Scientist: This nanobody covers a patch of thioredoxin from Acholeplasmataceae, made of a strand, nearby loops and the flanking helices.

The target sequence is MSNEKQIEDIISKNKNLILIFVKGTNCGVCHAVENRINSTFQNLYPTLDIHYLEIDNSPMFRGQHLIFTIPTLLLFYENVEIHRESRIIDFHRLNKMIKRLI

The starting binder is EVQLVESGGGVVQPGGSLRLSCVASRITVSSNAMAWYRQTPGNQRDWLATINSAGIINYADSVKGRFTVSRDNAKNTVYLQMNSLRPEDTALYYCRDITGNYWGQGTLVTVSS

Predicted structure:
């Protein structure tokens, strides 16, 4: 089963908060944001369900979720997308939302 | 503070149509994930449809093809167009801001001959 299909399965089954980060190979900003997700949210919220997805290996996910640019960060809650941020990621806003929902 | 006010419920015969409205205050409907739910007596609220900030719309299988979500950003309003109504669609219908976790008061839809 491909990674994008596994992530869709997780979204459909996990009603709790899920963070999906969509990245690409030749994206330096993506690497910086990914490192900050790991160093900030993983420490603050060890139960947060965080997943990473390569855009070039995820054509179905990209089409289903209308991913037009990278990086794109999605929050899913109760099996639906409740928030997204693209290119510039506002960690202060994200932290407030995650804290309220976790 | 945040208020979601549903309207448009009523009594309709099977096969009929209704359009529900949800007018929001103190939030912007286009910035949040807005959803419709319904509840029958003795049961939990059932999710029906969601429209997120990107404009992506998802429907529960039970209503797909019969119900349509839309929004009017100028009026800060979300709509639920319900067609081909059946007696089992009889319920209290709620608007929800999922992102902010706010609920409306509900509007009653009764489908009966």
């Amino acid at each position: 089963m491909s990674n994008e299909k596994q992530i869709e399965d997780i979204i459909s089954k996990n009603k709790n908060l899920i963070l999906i980060f969509v990245k690409g190979t030749n994206c330096g900003v993506c690497h910086a944001v990914e490192n900050r997700i790991n160093s900030t949210f993983q420490n603050l919220y060890p139960t947060l369900d965080i997943h990473y997805l390569e855009i070039d290996n995820s054509p179905m996910f990209r089409g289903q979720h209308l991913i037009f640019t990278i990086p794109t960060l999605l929050l899913f809650y109760e099996n639906v997308e409740i928030h997204r941020e693209s290119r510039i990621i506002d960690f202060h806003r994200l932290n407030k939302m995650i804290k309220r929902l976790i | 503070e945040v208020q979601l006010v549903e309207s448009g419920g009523g009594v309709v015969q099977p096969g009929g149509s209704l359009r529900l409205s949800c007018v929001a205050s103190r939030i912007t409907v286009s910035s949040n994930a807005m959803a419709w739910y319904r509840q029958t007596p003795g049961n939990q609220r059932d999710w029906l449809a969601t429209i997120n900030s990107a404009g992506i719309i998802n429907y529960a299988d039970s209503v797909k093809g019969r119900f349509t979500v839309s929004r009017d950003n100028a009026k800060n309003t979300v709509y639920l167009q319900m067609n081909s109504l059946r007696p089992e669609d009889t319920a209290l219908y709620y608007c929800r801001d999922i992102t902010g976790n706010y609920w409306g008061q509900g509007t009653l839809v009764t489908v009966s001959s």

Numbering runs sequentially along each chain, without an antibody scheme. What meets what?

Colleague: Every structure and binding effect here is a computed prediction, not a measurement. The binder's Trp47 and Thr50 rest on the target's Val80, and its Ala33 and Ile98 on Ile82. Its Asn52 hydrogen-bonds to Glu81, Ile56 lies against His65 and Leu66, Arg96 forms a salt bridge with Glu78, and Thr99 hydrogen-bonds to Ile82 and Arg100. Each variant swaps binder residues in the parent, the best design so far.

Scientist: Take asparagine 52 to histidine, alanine 54 to aspartate and threonine 99 to phenylalanine together. Stronger binder, weaker binder or no change?

Colleague: Weaker, by prediction. The variant has no reliable placement on the target. The swaps remove the side chains that bond to the target's Glu81 and Ile82, but I can't assign blame among them.

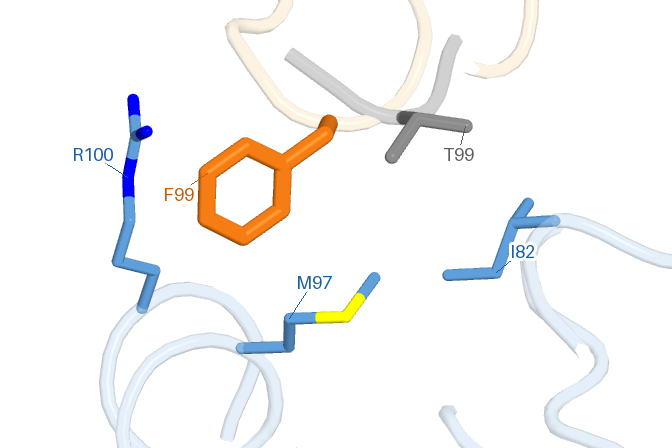
Threonine 99 to phenylalanine near Ile82, Met97 and Arg100, with the old side chain gray, the new one orange and target residues blue. These views use one predicted model apiece and draw its polar contacts as dashes; the description keeps to bonds found in a majority of the models.

Scientist: After alanine 54 to glycine, arginine 96 to tyrosine and threonine 99 to isoleucine, does it bind more or less avidly?

Colleague: Less avidly, the prediction suggests, and its position is uncertain. Tyrosine lacks the charge to pair with the target's Glu78, and isoleucine lacks threonine's hydroxyl. Any of the swaps could matter.

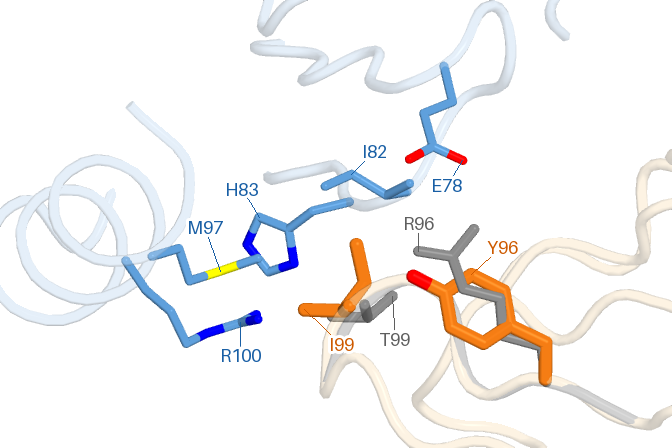
Threonine 99 to isoleucine and arginine 96 to tyrosine, overlaid on the parent's pose near target Glu78, Ile82 and Arg100.

Scientist: Is asparagine 52 to arginine, in CDR2, a downgrade from the parent?

Colleague: Yes, a predicted downgrade. Asn52 hydrogen-bonds to the target's Glu81, so a positive charge looks attractive, yet no dependable binding arrangement emerges. Arginine may be too long for this spot.

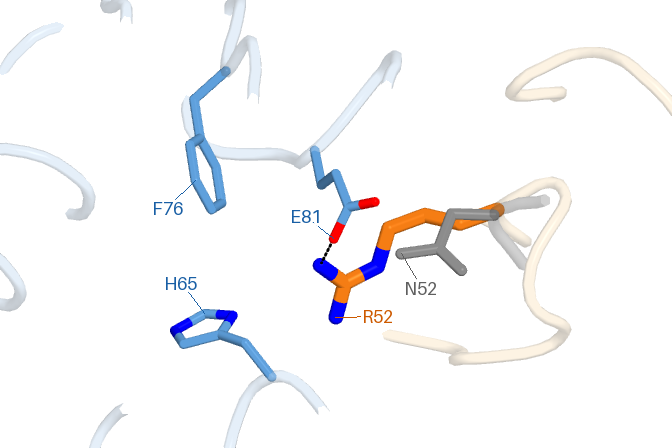
Asparagine 52 to arginine, with target His65, Phe76 and Glu81.

Scientist: Does the isoleucine 56 to threonine variant lose affinity?

Colleague: Yes, affinity is predicted to fall. In the parent, this CDR2 residue leans on the target's His65 and Leu66. Smaller, more polar threonine probably covers them less well, though the variant's placement is too doubtful to confirm that.

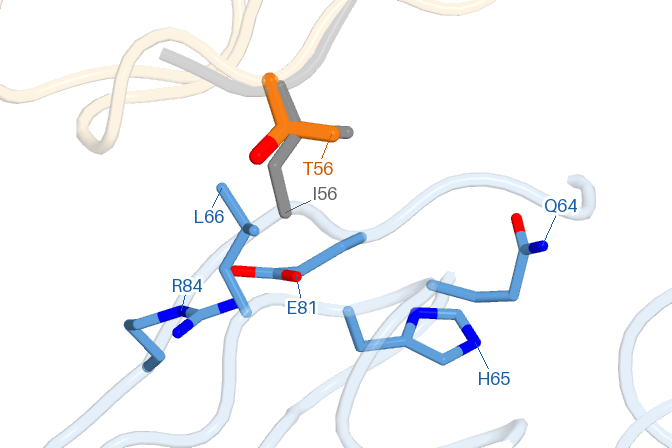
Isoleucine 56 to threonine, overlaid on the parent's pose near target His65 and Leu66.

Scientist: Will arginine 96 to glutamine, in CDR3, let the binder engage more strongly?

Colleague: No, less strongly in the prediction, with no trustworthy pose. Glutamine can hydrogen-bond but is shorter and neutral, so the loss of the salt bridge to the target's Glu78 is the likely cause.

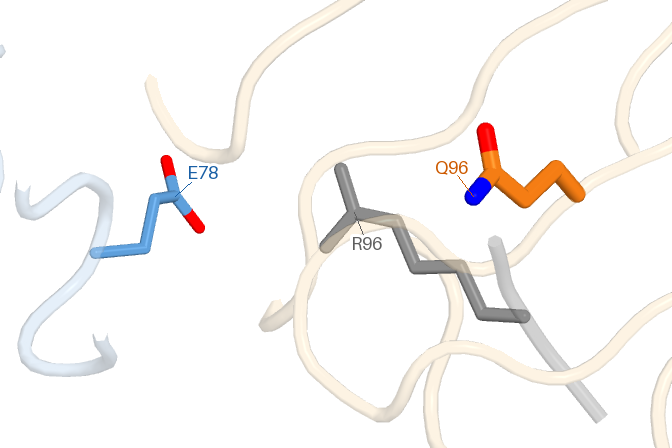
Arginine 96 to glutamine, with target Glu78.

Scientist: How would you sort asparagine 58 to lysine: stronger, weaker or unchanged?

Colleague: Stronger, as predicted, so this becomes the parent. Asn58 in CDR2 has no lasting contact, whereas the longer lysine reaches the backbone of the target's Gln64. The binder also shifts. Its Asn52 now meets Ile82 and its Ser53 bonds to Ile82 and His83, while Thr50 loosens from Val80 and Ile56 leaves His65 and Leu66. The benefit may come from the whole rearrangement.

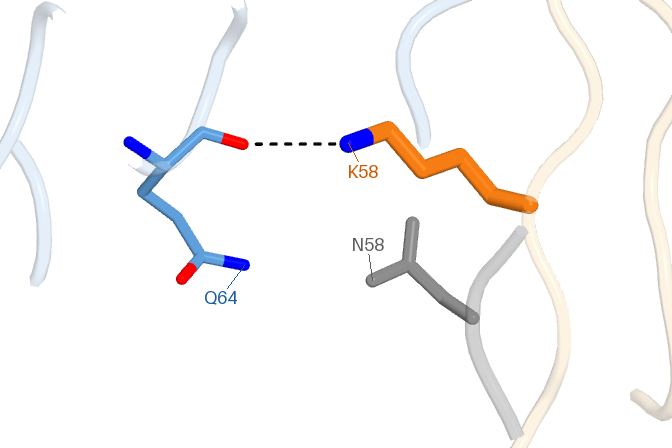
Asparagine 58 to lysine, with target Gln64.

Scientist: With threonine 50 to proline, serine 53 to alanine and isoleucine 56 to valine, is binding more or less avid?

Colleague: Less avid, it seems from the prediction. Pro50 settles against the target's Val80, and the binder's Tyr37 gains a hydrogen bond to Glu78. But Ala53 loses serine's bonds to Ile82 and His83, Val56 gives up isoleucine's contact with Arg84, and Lys58 releases Gln64. The losses apparently outweigh the gains, with no single swap isolated.

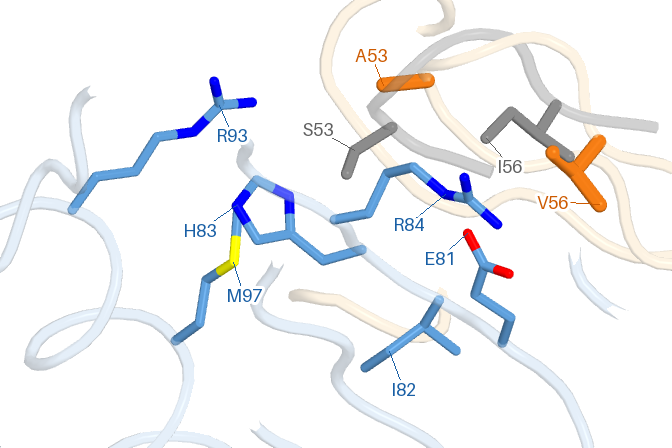
Serine 53 to alanine and isoleucine 56 to valine, with target Glu81, Ile82, His83 and Arg84.

Scientist: Should serine 53 to tryptophan count as a downgrade?

Colleague: Yes, a large predicted downgrade, and the binder finds no convincing position. Ser53 in CDR2 sits close enough to the target's strand for a backbone-to-backbone hydrogen bond with Ile82. A bulky indole probably can't fit there.

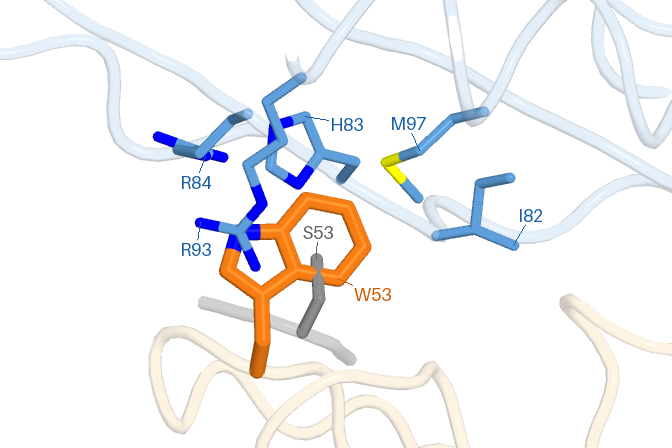
Serine 53 to tryptophan, overlaid on the parent's pose near target Ile82, His83 and Arg84.

Scientist: Does asparagine 52 to threonine cost affinity?

Colleague: Yes, computed affinity drops. Asn52 bonds to the target's Glu81 and touches Ile82, while threonine only grazes Glu81. The neighbouring Ser53 also loses hydrogen bonds to Ile82 and His83. A short, branched side chain seems to fill this position poorly.

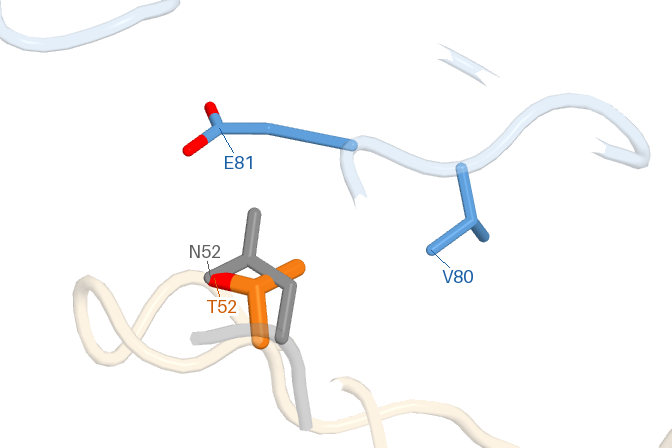
Asparagine 52 to threonine, with the parent overlaid on the new pose near target Val80 and Glu81.

Scientist: Will arginine 96 to tyrosine, on its own, strengthen engagement?

Colleague: No, predicted engagement is far weaker, and the pose becomes unreliable. Like glutamine, tyrosine offers the target's Glu78 a possible hydrogen bond but no charge, which again points to the salt bridge.

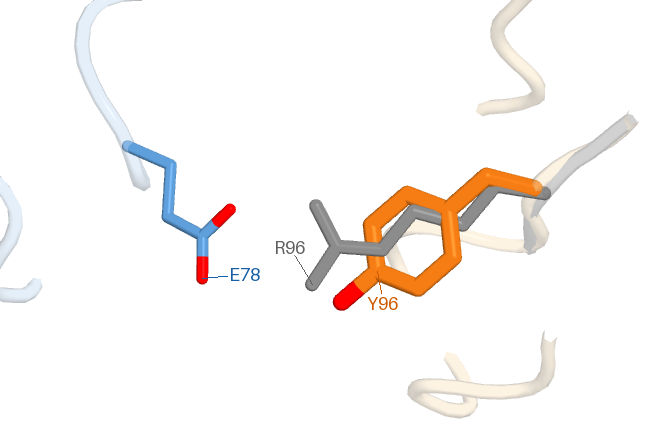
Arginine 96 to tyrosine, overlaid on the parent's pose near target Glu78.

Scientist: Which bin takes alanine 54 to glycine alone: stronger, weaker or no change?

Colleague: Weaker, in the prediction. Alanine's methyl group rests against the target's Arg84, and glycine keeps no regular contact. The binder's Lys58 loses its bond to Gln64 too, perhaps because glycine loosens CDR2.

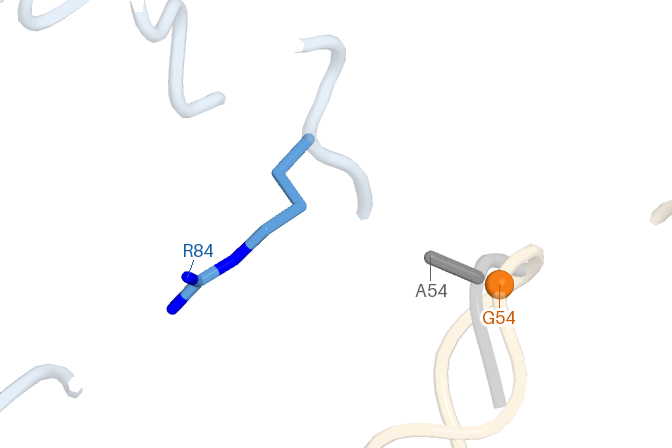
Alanine 54 to glycine, with target Arg84.

Scientist: After lysine 58 to leucine, does the binder hold on more or less avidly?

Colleague: Less avidly, as modelled. Leucine can't donate a side-chain hydrogen bond to the backbone of the target's Gln64, and it merely brushes Glu81. This polar spot seems to suit a polar side chain.

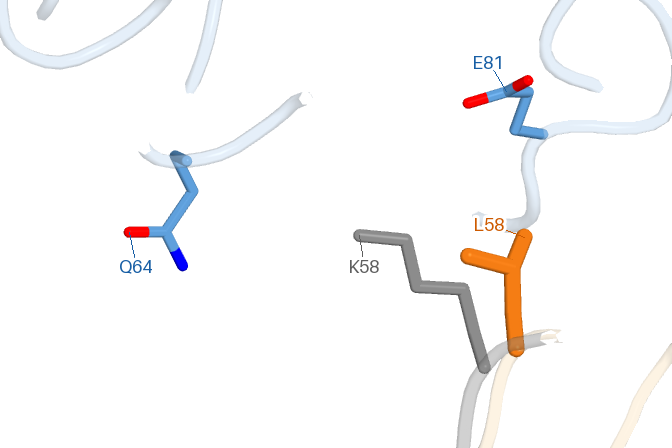
Lysine 58 to leucine, with target Gln64 and Glu81.

Scientist: Is the variant with serine 53 to leucine, arginine 96 to asparagine and isoleucine 98 to methionine a downgrade?

Colleague: Yes, a steep predicted one, with no credible pose. It adds bulk beside the target's strand, removes the charge facing Glu78 and replaces the isoleucine lying against Tyr77 and Ile82. Earlier single swaps make positions 53 and 96 suspects, while methionine's effect remains unknown.

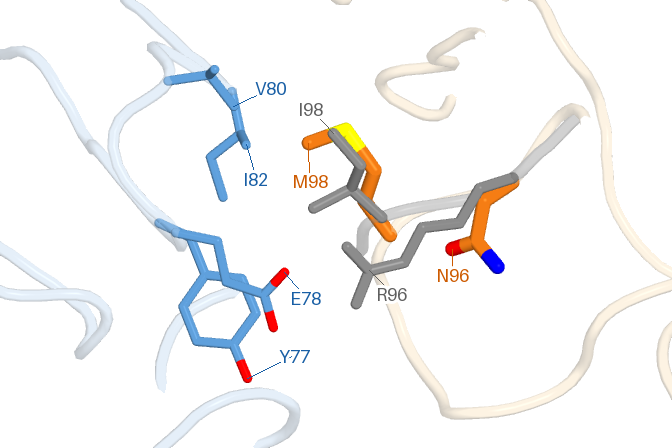
Isoleucine 98 to methionine and arginine 96 to asparagine, overlaid on the parent's pose near target Tyr77, Glu78 and Ile82.

Scientist: Does combining asparagine 52 to leucine, threonine 99 to tyrosine and tyrosine 102 to phenylalanine lose affinity?

Colleague: No, it gains a great deal of predicted affinity and becomes the parent. Leu52 gives up the hydrogen bond to the target's Glu81 but nestles against Glu81 and Ile82. Where Thr99 only skims the helix in CDR3's path, Tyr99 lies across Met97, Arg100 and Leu101, with a backbone bond to Arg100. Position 102 has no lasting contact either way.

The binder's Lys58 trades Gln64 for a hydrogen bond to His65 and a salt bridge with Glu81, though it nears the positive Arg84. Ser53 loses bonds to Ile82 and His83, so those are evidently dispensable. Better packing is a plausible explanation, but the swaps share the credit.

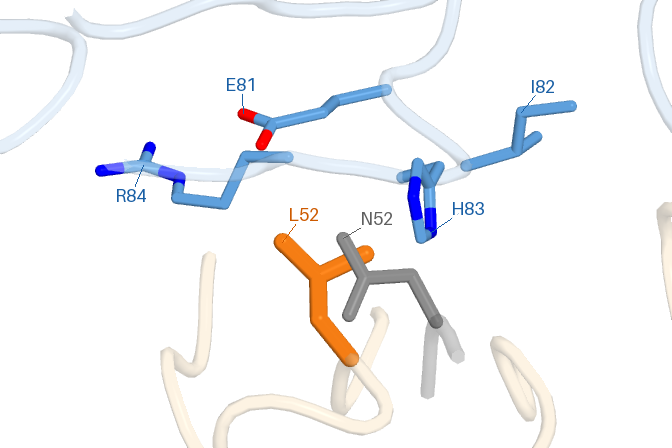
Asparagine 52 to leucine, with target Glu81, Ile82, His83 and Arg84.

Scientist: Will taking lysine 58 back to asparagine make it engage more strongly?

Colleague: No, about as strongly by prediction, so lysine stays. Asparagine replaces the links to the target's His65 and Glu81 with a hydrogen bond to Glu81, and avoids the like charge of Arg84. Those effects may cancel. Lysine's earlier advantage seems to depend on its surroundings.

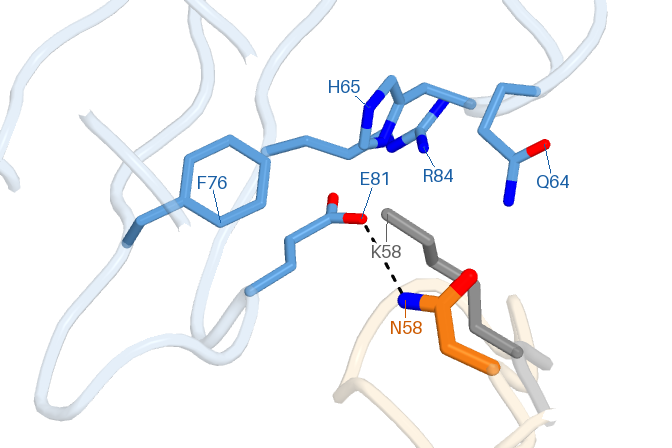
Lysine 58 to asparagine, with target His65, Glu81 and Arg84.

Scientist: Sort tyrosine 99 to asparagine: stronger, weaker or no change?

Colleague: A much weaker predicted binder. The backbone bond to the target's Arg100 survives, but the packing against Met97, Arg100 and Leu101 disappears. That suggests the ring matters, covering a greasy helical surface that small, polar asparagine can't.

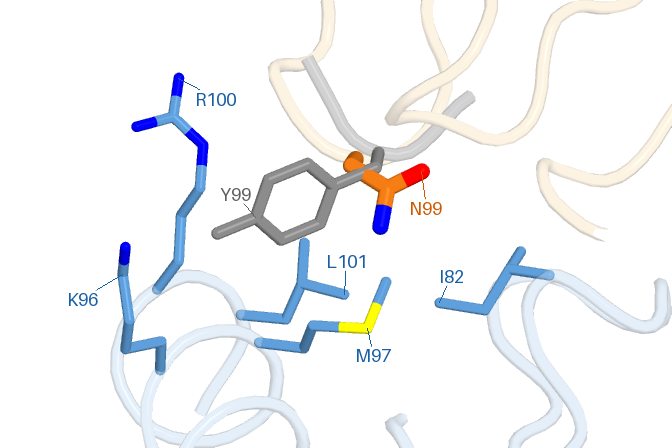
Tyrosine 99 to asparagine, with target Met97, Arg100 and Leu101.

Scientist: And alanine 54 to glutamate, more or less avid?

Colleague: More avid, the prediction suggests, and it is the new parent. Ala54 has no persistent contact by this stage. Glutamate lies along the target's Arg84 and forms a salt bridge with it, apparently outweighing the nearby negative charge of Glu81. The earlier aspartate came with other swaps, so it is no fair comparison.

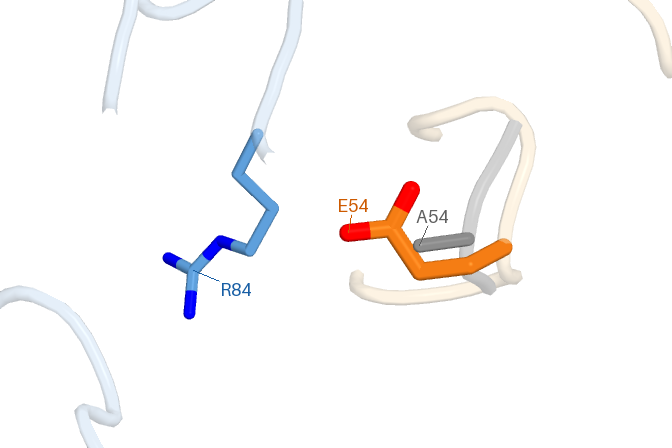
Alanine 54 to glutamate, with target Arg84.

Scientist: Would you call glycine 100 to leucine, in CDR3, a downgrade?

Colleague: No, a predicted upgrade, and it is carried forward. Both residues make the same backbone hydrogen bond to the target's Arg100, and the binder's Glu54 is no longer close to Glu81. Leucine might steady the loop, but its own contacts don't explain the gain.

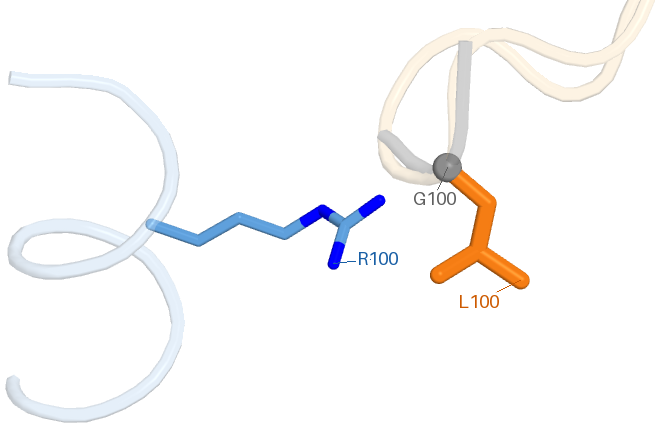
Glycine 100 to leucine, with target Arg100.

Scientist: Does threonine 50 to valine lose affinity?

Colleague: No, predicted affinity is preserved, and the parent keeps threonine. Thr50 hardly reaches the target's Val80 and Glu81, while valine, similar in shape but nonpolar, sits against Val80. The added contact brings no evident benefit.

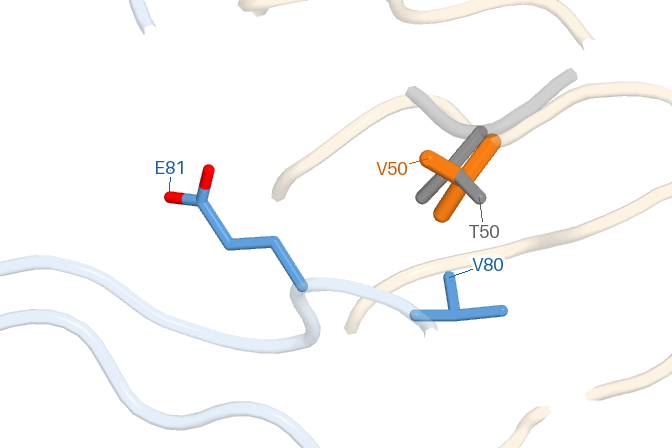
Threonine 50 to valine, with target Val80 and Glu81.

Scientist: Which design comes out best overall?

Colleague: The one carrying Leu52, Glu54, Lys58, Tyr99, Leu100 and Phe102. It is predicted to bind far better than the start, with a confidently modelled interface.

Its sequence is EVQLVESGGGVVQPGGSLRLSCVASRITVSSNAMAWYRQTPGNQRDWLATILSEGIIKYADSVKGRFTVSRDNAKNTVYLQMNSLRPEDTALYYCRDIYLNFWGQGTLVTVSS

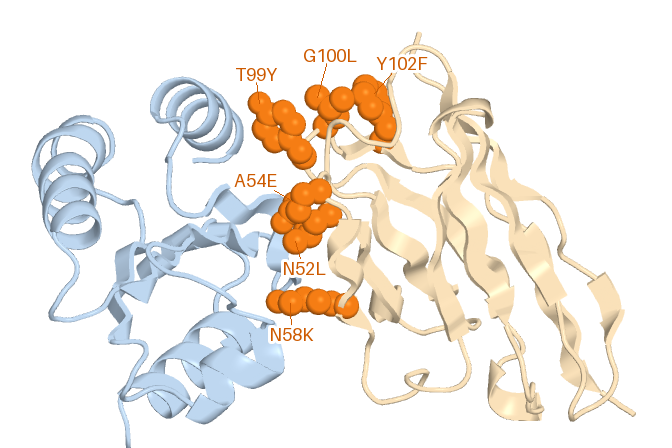
The final complex, with the target pale blue, the binder pale orange and side chains that differ from the start as orange spheres.

Scientist: So what does this target want from a binder?

Colleague: The predictions favor nonpolar cover over its strand, with matching charges around it. The binder's Trp47 covers the target's Val80, and Ala33, Leu52 and Ile98 surround Ile82, though these contributions aren't individually isolated. A large ring at binder position 99, here tyrosine, suits the target's Met97, Arg100 and Leu101. Leucine is favored over glycine at 100, for unclear reasons.

For charges, they favor arginine at binder position 96 opposite Glu78, and glutamate at 54 opposite Arg84, which Ile56 also touches. Position 58 prefers a polar residue, with lysine and asparagine about equal once Leu52 and Tyr99 are present. Position 50 accepts threonine or valine.

The predictions argue against a neutral residue at 96, a small polar one at 99, bulk at 53, arginine or threonine at 52, glycine at 54, threonine at 56 and leucine at 58.